Nanobody variants against a Leptospira STAS domain-containing protein

The target is a STAS domain-containing protein from Leptospira.

Target sequence: MSDKILVEEKGNTIRVRFMDQILDGNAPELREILADILEKNVQEIYLDLEKVVIVSSLGISRLLSFKNKADEKKMTVKIVNIQDKLKETLKKLMLDQFFGI

Starting nanobody (VHH): ELQLVESGGGLVQAGGSLTVSCAASGFTVRNADLGWSRQAPGKERELVAGIYDDDVKRYADTVKGRFTISRDNAKNTLYLQMNSLKPEDTAMYYCARIEFPTHGADADLYWGQGTQVTVSG

All structures and binding effects here are computer predictions, not measurements.

Step 1. With glycine in place of Val56 in the binder's CDR2 (numbering is sequential along each chain), predicted affinity is far lower. The valine rests against target Leu64 and Phe98, and without it the complex cannot be modelled reliably. Glycine both removes a nonpolar side chain and loosens the backbone, and either could contribute. The starting design remains the parent sequence.

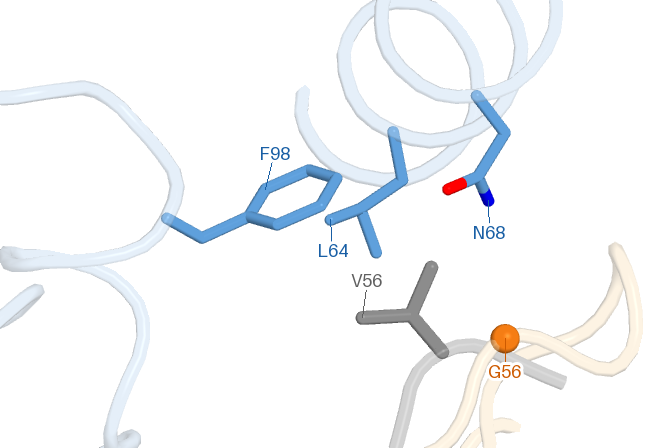
Glycine in place of Val56 near target Leu64, Asn68 and Phe98, with the old side chain gray, the new residue orange and target residues blue. Here and below, any dashes link polar atoms that lie close in one sampled model; only those that persist from model to model count as bonds in the text.

Step 2. Glycine in place of Ala107, in CDR3, leaves predicted affinity about the same. The alanine sits against target Leu93, which glycine only grazes, so this methyl group seems to contribute little. The mutation is not kept.

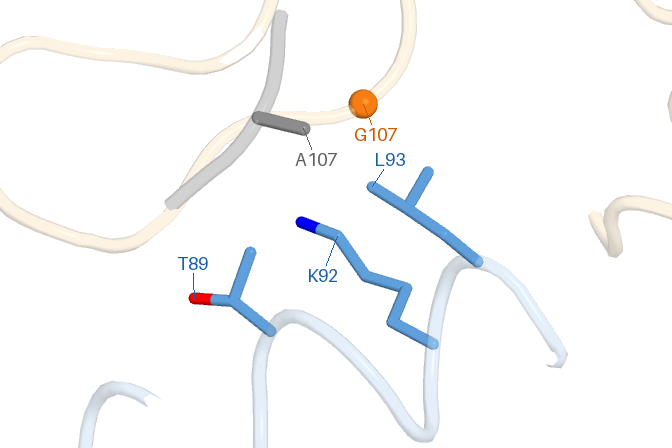
Glycine in place of Ala107, with target Thr89, Lys92 and Leu93.

Step 3. Leucine in place of Arg58, in CDR2, gives higher predicted affinity. The arginine hydrogen-bonds to the backbone of target Met94 and lies against Met94 and Phe98; leucine keeps only Phe98, a good partner for a nonpolar side chain. The pose also shifts. Binder Asp33 gains a hydrogen bond to target Ser57, and binder Asp53 gains contact with target Leu58 and a backbone hydrogen bond to target Ser61, while binder Leu47 and Tyr52 let go of target Leu93. The benefit may come from this reseating as much as from the leucine's own contact. This variant becomes the parent sequence.

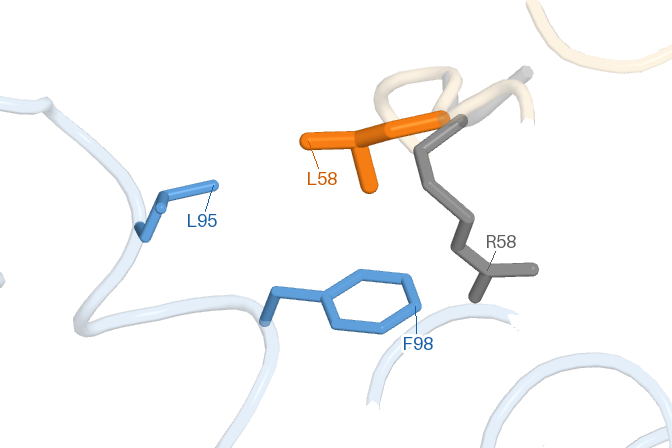
Leucine in place of Arg58, with target Leu95 and Phe98 and the old binder laid onto the new pose.

Step 4. Predicted affinity is higher with alanine in place of Asp53, in CDR2. Both residues touch target Leu58 and form a backbone hydrogen bond to target Ser61, so the contacts alone do not explain the gain. One plausible reading is that a carboxylate is costly to strip of water beside a leucine, whereas a methyl group suits that setting. The alanine is carried forward.

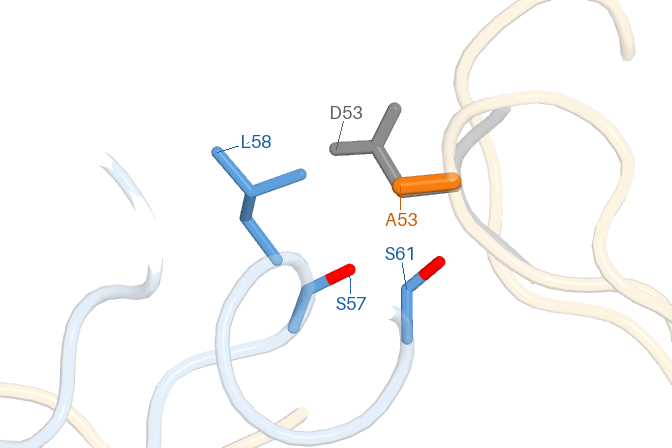
Alanine in place of Asp53, with target Ser57, Leu58 and Ser61.

Step 5. Phenylalanine in place of Leu109, in CDR3, lowers predicted affinity. The leucine contacts target Met94, whereas the ring settles on target Lys92 and Leu93, and binder Ala53 loses touch with target Leu58. A larger, stiffer side chain here may disturb the fit as far away as CDR2. The parent sequence keeps its leucine.

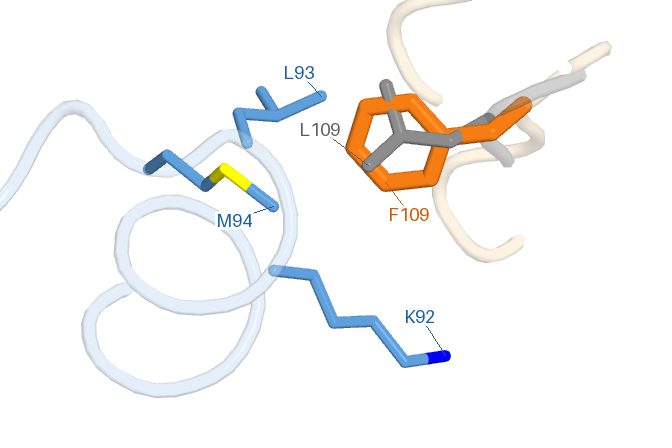
Phenylalanine in place of Leu109, with target Lys92, Leu93 and Met94.

Step 6. This step puts glycine in place of Ala53 and lysine in place of Leu58 in the binder's CDR2, and predicted affinity is far lower. Glycine gives up the contact with target Leu58 and the backbone hydrogen bond to target Ser61, while lysine still reaches target Phe98. The pose moves, returning binder Leu47 and Tyr52 to target Leu93 but breaking two polar links: binder Asp33 to target Ser57, and the salt bridge from binder Asp54 to target Arg62. The loss cannot be assigned to either mutation alone, and neither is kept.

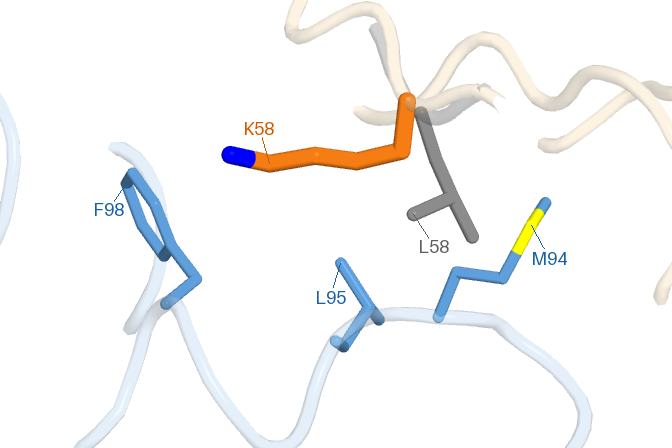
Lysine in place of binder Leu58, with target Met94, Leu95 and Phe98 and the old binder laid onto the new pose.

Step 7. With methionine in place of Thr102, in CDR3, predicted affinity is essentially unchanged. The threonine has no lasting contact with the target, and even the longer methionine only brushes target Ser56, probably burying too little surface to matter. The parent sequence stays as it is.

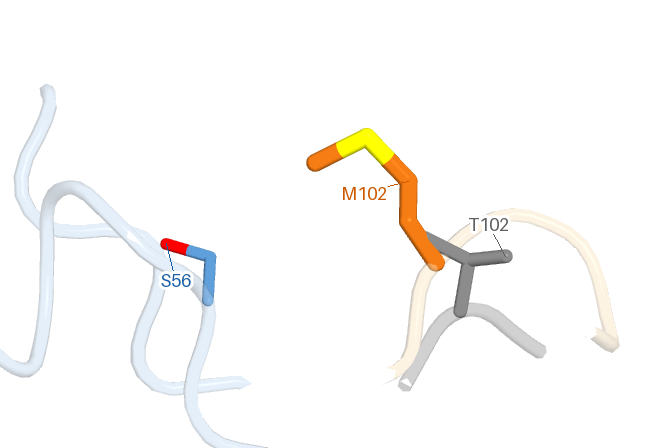
Methionine in place of Thr102, with target Ser56.

Step 8. Tryptophan in place of Ala107, in CDR3, makes predicted affinity lower. The backbone hydrogen bond to target Lys92 survives, but the side chain trades target Leu93 for Val55 and Thr89. Although binder Leu47 and Tyr52 pick up contacts, three CDR3 neighbours lose one each: Phe100 with target Leu95, Pro101 with target Thr89, and Leu109 with target Met94. The indole seems to find room at the expense of the rest of its loop, and alanine stays.

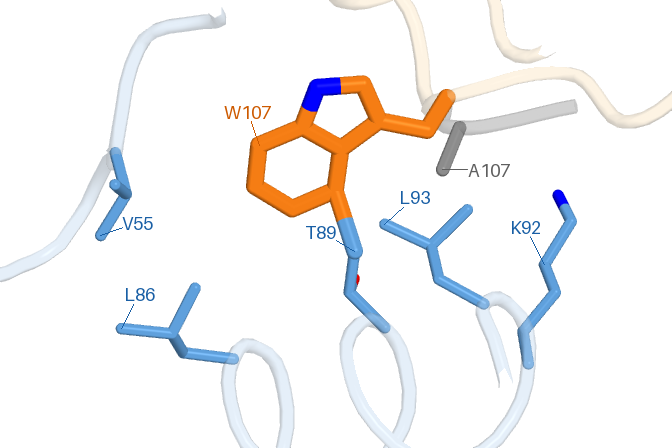
Tryptophan in place of Ala107, with target Val55, Leu86, Thr89, Lys92 and Leu93.

Step 9. Pairing phenylalanine in place of Ala107 with isoleucine in place of Leu109 gives lower predicted affinity. The phenylalanine covers target Thr89, Lys92 and Leu93 but lacks alanine's backbone hydrogen bond to Lys92, and the isoleucine meets target Lys92 and Leu93 instead of Met94. Binder Phe100 and Pro101 lose the same contacts as in step 8. That suggests crowding at position 107 again, though the two effects are not separated. Both mutations are dropped.

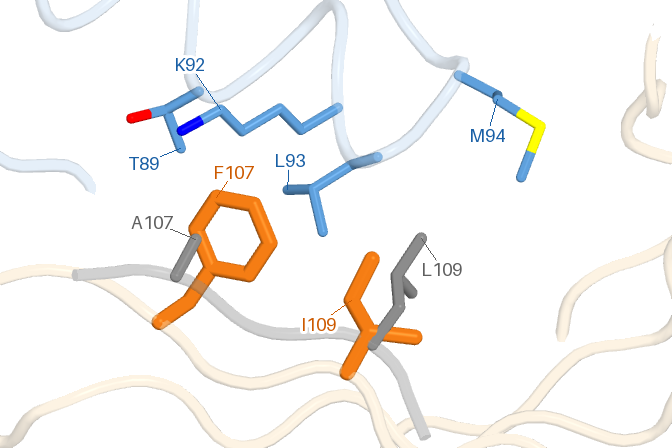
Phenylalanine in place of Ala107 and isoleucine in place of Leu109, with target Thr89, Lys92, Leu93 and Met94.

Step 10. Aspartate in place of Pro101, in CDR3, hardly moves predicted affinity. The proline leans on target Thr89, while the aspartate finds no stable partner. Further along, binder Ala105 gains contact with target Lys85 and a backbone hydrogen bond to target Thr89, and binder Asp106 forms a salt bridge with target Lys92. Binder Leu58 and Phe100 lose some packing, so gains and losses may cancel. The mutation is not carried forward.

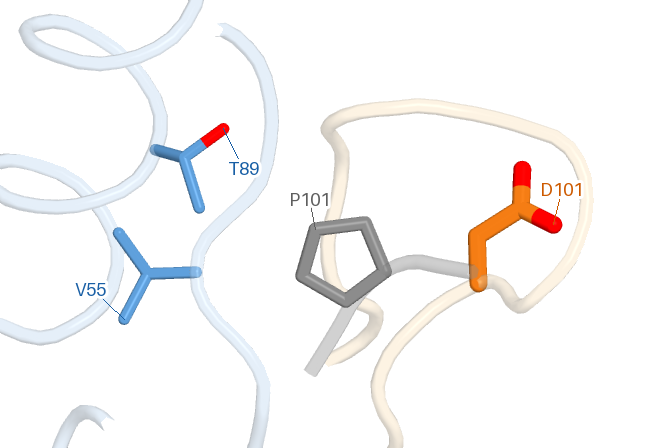
Aspartate in place of Pro101, with target Val55 and Thr89.

Step 11. With phenylalanine in place of Tyr59, in CDR2, predicted affinity holds level. The tyrosine only skims target Phe98 and the phenylalanine makes no consistent contact, so the hydroxyl appears to do little at the interface. The parent sequence retains tyrosine.

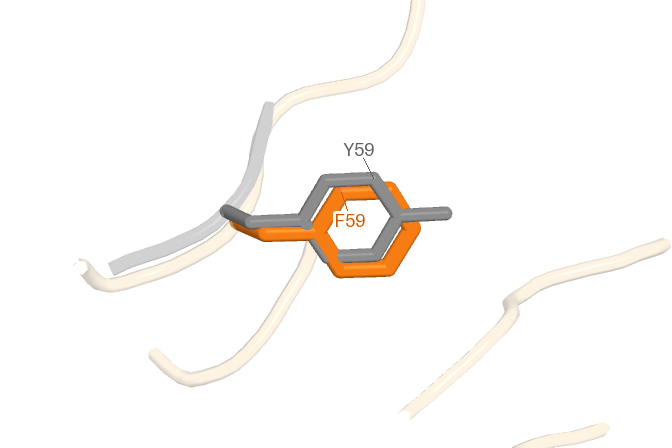
Phenylalanine in place of Tyr59, with no target residue close enough to be drawn.

Step 12. Methionine in place of Tyr52, in CDR2, together with tryptophan in place of Ala107, in CDR3, leaves predicted affinity far lower. The tyrosine rests on target Leu64, to which methionine adds target Ser57, Ile60 and Ser61; the tryptophan meets target Thr89, Leu90 and Leu93. Yet the backbone hydrogen bond to target Lys92 goes, and binder Ala53 loses its hold on target Leu58 and Ser61. Touching more residues need not mean fitting better. The drop exceeds that for tryptophan alone, which implicates the methionine or the combination. Neither is kept.

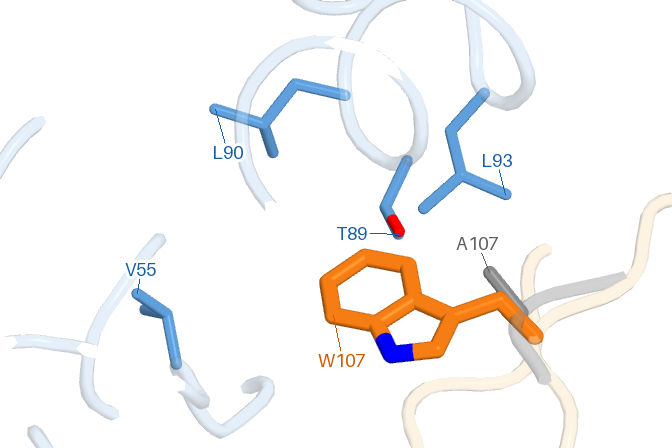
Tryptophan in place of Ala107, with target Val55, Thr89, Leu90 and Leu93.

Step 13. For asparagine in place of Phe100, in CDR3, predicted affinity is far lower. The phenyl ring spans target Ser56, Ser57, Ile60, Leu93 and Leu95. Asparagine still touches Ile60 and Leu93 and hydrogen-bonds to the target backbone at Val55 and Ser56, while binder Ala107 loses its bond to target Lys92. The new hydrogen bonds probably just replace ones made with water, a poor exchange for burying a ring among nonpolar side chains. Phenylalanine stays.

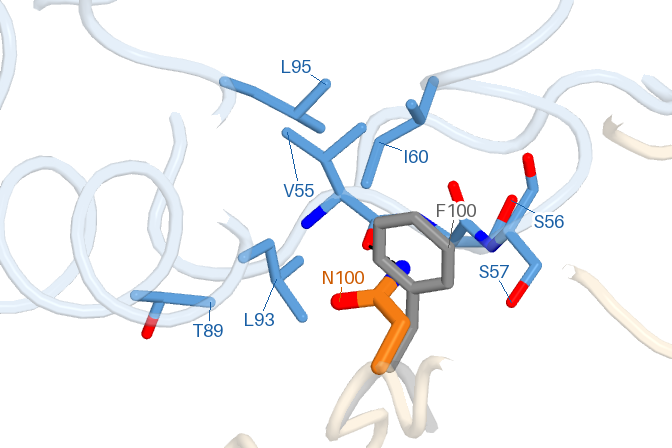
Asparagine in place of Phe100, with target Val55, Ser56, Ser57, Ile60, Thr89, Leu93 and Leu95.

Step 14. Serine in place of Pro101 and serine in place of Gly104, both in CDR3, together give higher predicted affinity. The proline's contact with target Thr89 disappears, and the serines merely graze target Ile54 and, for Ser101, target Val55. The gain therefore looks indirect: binder Ala105 now nestles against target Lys85 and Leu86 and forms a backbone hydrogen bond to target Thr89, although binder Leu58, Phe100 and Leu109 each shed a contact. Step 10 shows a similar rearrangement without a gain, so this explanation is partial at best. Neither serine is tested alone, and both enter the parent sequence.

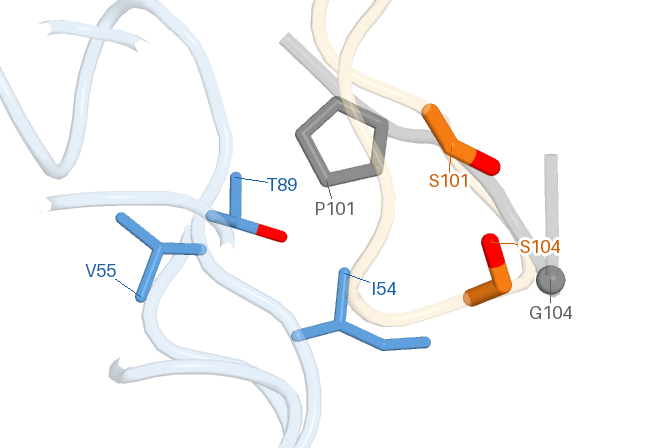
Serines in place of Pro101 and Gly104, with target Ile54, Val55 and Thr89.

Step 15. With threonine in place of Tyr52 and threonine in place of Val56, both in CDR2, predicted affinity is far lower. Binder residue 52 leaves target Leu64, while residue 56 stays on target Leu64 and Ser65. Both threonines hydrogen-bond to target Ser61, but binder Ala53 loses its own bond to that serine and its contact with target Leu58. Small polar groups seem to be poor cover for target Leu64, though the share of each mutation is unknown. The pair is discarded.

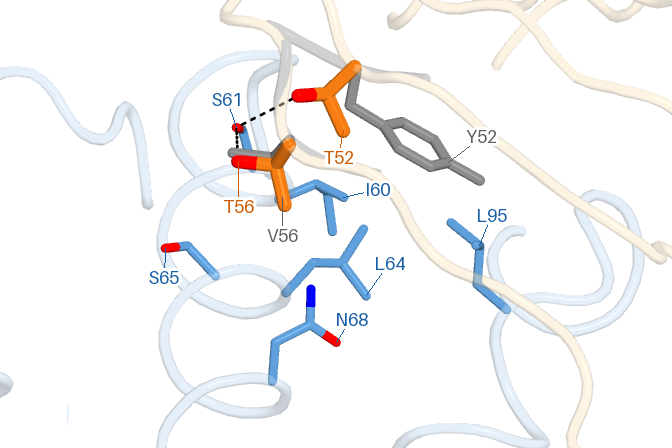
Threonines in place of Tyr52 and Val56, with target Ile60, Ser61, Leu64, Ser65, Asn68 and Leu95.

Step 16. Arginine in place of Thr102, in CDR3, yields about the same predicted affinity. Either side chain makes only glancing contact with target Ile54. Taken with the methionine of step 7, this suggests a peripheral position that accepts quite different chemistry. The parent sequence is unchanged.

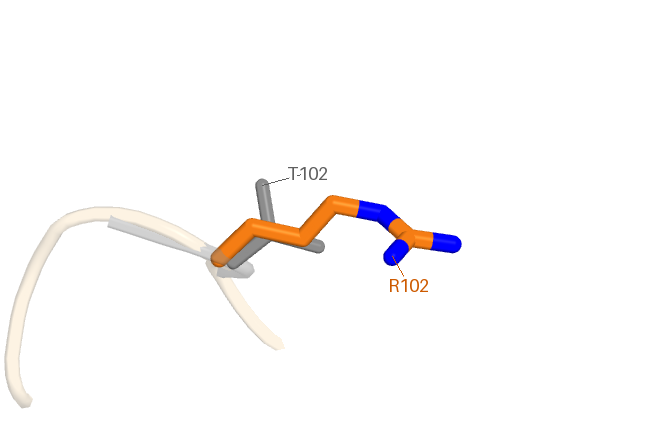
Arginine in place of Thr102, with no target residue near enough to be drawn.

Step 17. Putting tyrosine in place of Leu109, in CDR3, results in lower predicted affinity. The leucine by now lies against target Lys92, whereas the tyrosine sits on target Leu93 in a shifted pose. Binder Leu47 and Tyr52 regain target Leu93, but binder Asp33 loses target Ser57, and binder Ala53 loses target Leu58 and Ser61. As in step 5, a ring here appears to unseat distant contacts. Leucine is retained.

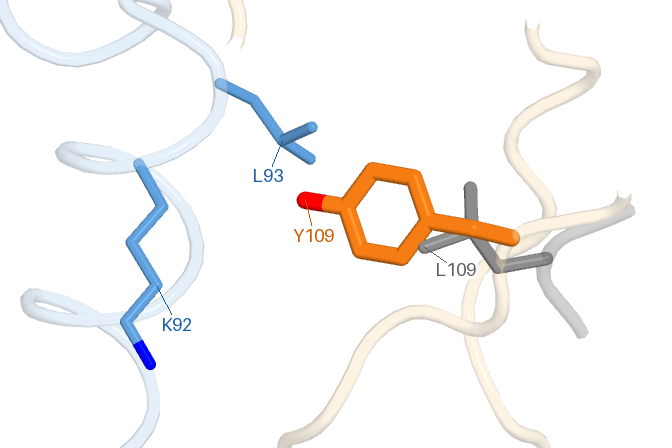
Tyrosine in place of Leu109, with target Lys92 and Leu93 and the old binder laid onto the new pose.

Step 18. Glycine in place of Asp106, in CDR3, makes no appreciable difference to predicted affinity. In this parent sequence the aspartate only brushes target Lys85 and Thr89, with no salt bridge, and glycine still grazes Thr89. There is apparently little to lose, and the mutation is not adopted.

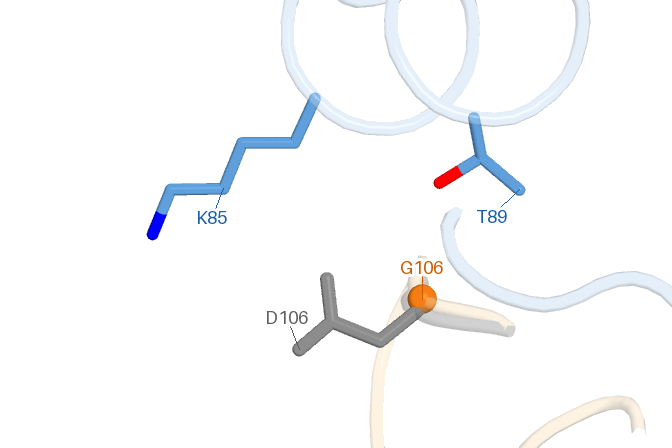
Glycine in place of Asp106, with target Lys85 and Thr89.

The best design overall is the one from step 14, with leucine in place of Arg58, alanine in place of Asp53, and serines in place of Pro101 and Gly104. Its predicted affinity is far higher than that of the start, and its interface is modelled with confidence.

Final sequence: ELQLVESGGGLVQAGGSLTVSCAASGFTVRNADLGWSRQAPGKERELVAGIYADDVKLYADTVKGRFTISRDNAKNTLYLQMNSLKPEDTAMYYCARIEFSTHSADADLYWGQGTQVTVSG

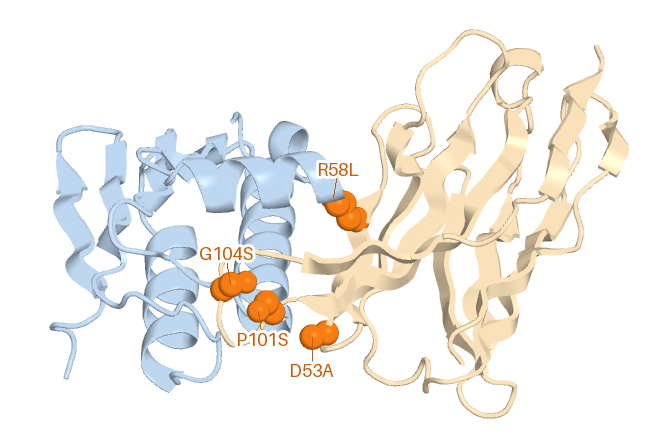
The whole final complex, with the target pale blue, the binder pale orange and the side chains that differ from the start as orange spheres.

Against this target, the predictions favor nonpolar contacts from CDR2 and CDR3. The clearest cases are an aromatic ring at binder position 100, against target Ile60 and Leu93, and valine at 56, against target Leu64. Binder Tyr52 also covers that leucine and looks worth keeping, although it is only replaced in double mutants. Alanine is preferred to aspartate at binder position 53, beside target Leu58, and leucine to arginine at binder position 58, beside target Phe98. The favored pose adds polar links from binder Asp33, Ala53 and Asp54 to target Ser57, Ser61 and Arg62, respectively.

Elsewhere in CDR3, the predictions favor a small residue at 107, leucine at 109, and the serine pair at 101 and 104, with binder Ala105 and Ala107 making backbone hydrogen bonds to target Thr89 and Lys92. Binder positions 59, 102 and 106 are indifferent to the mutations tried. The changes to avoid are aromatic bulk at 107 or 109, glycine at 56, and small polar residues in place of the main nonpolar contacts, even when they bring new hydrogen bonds.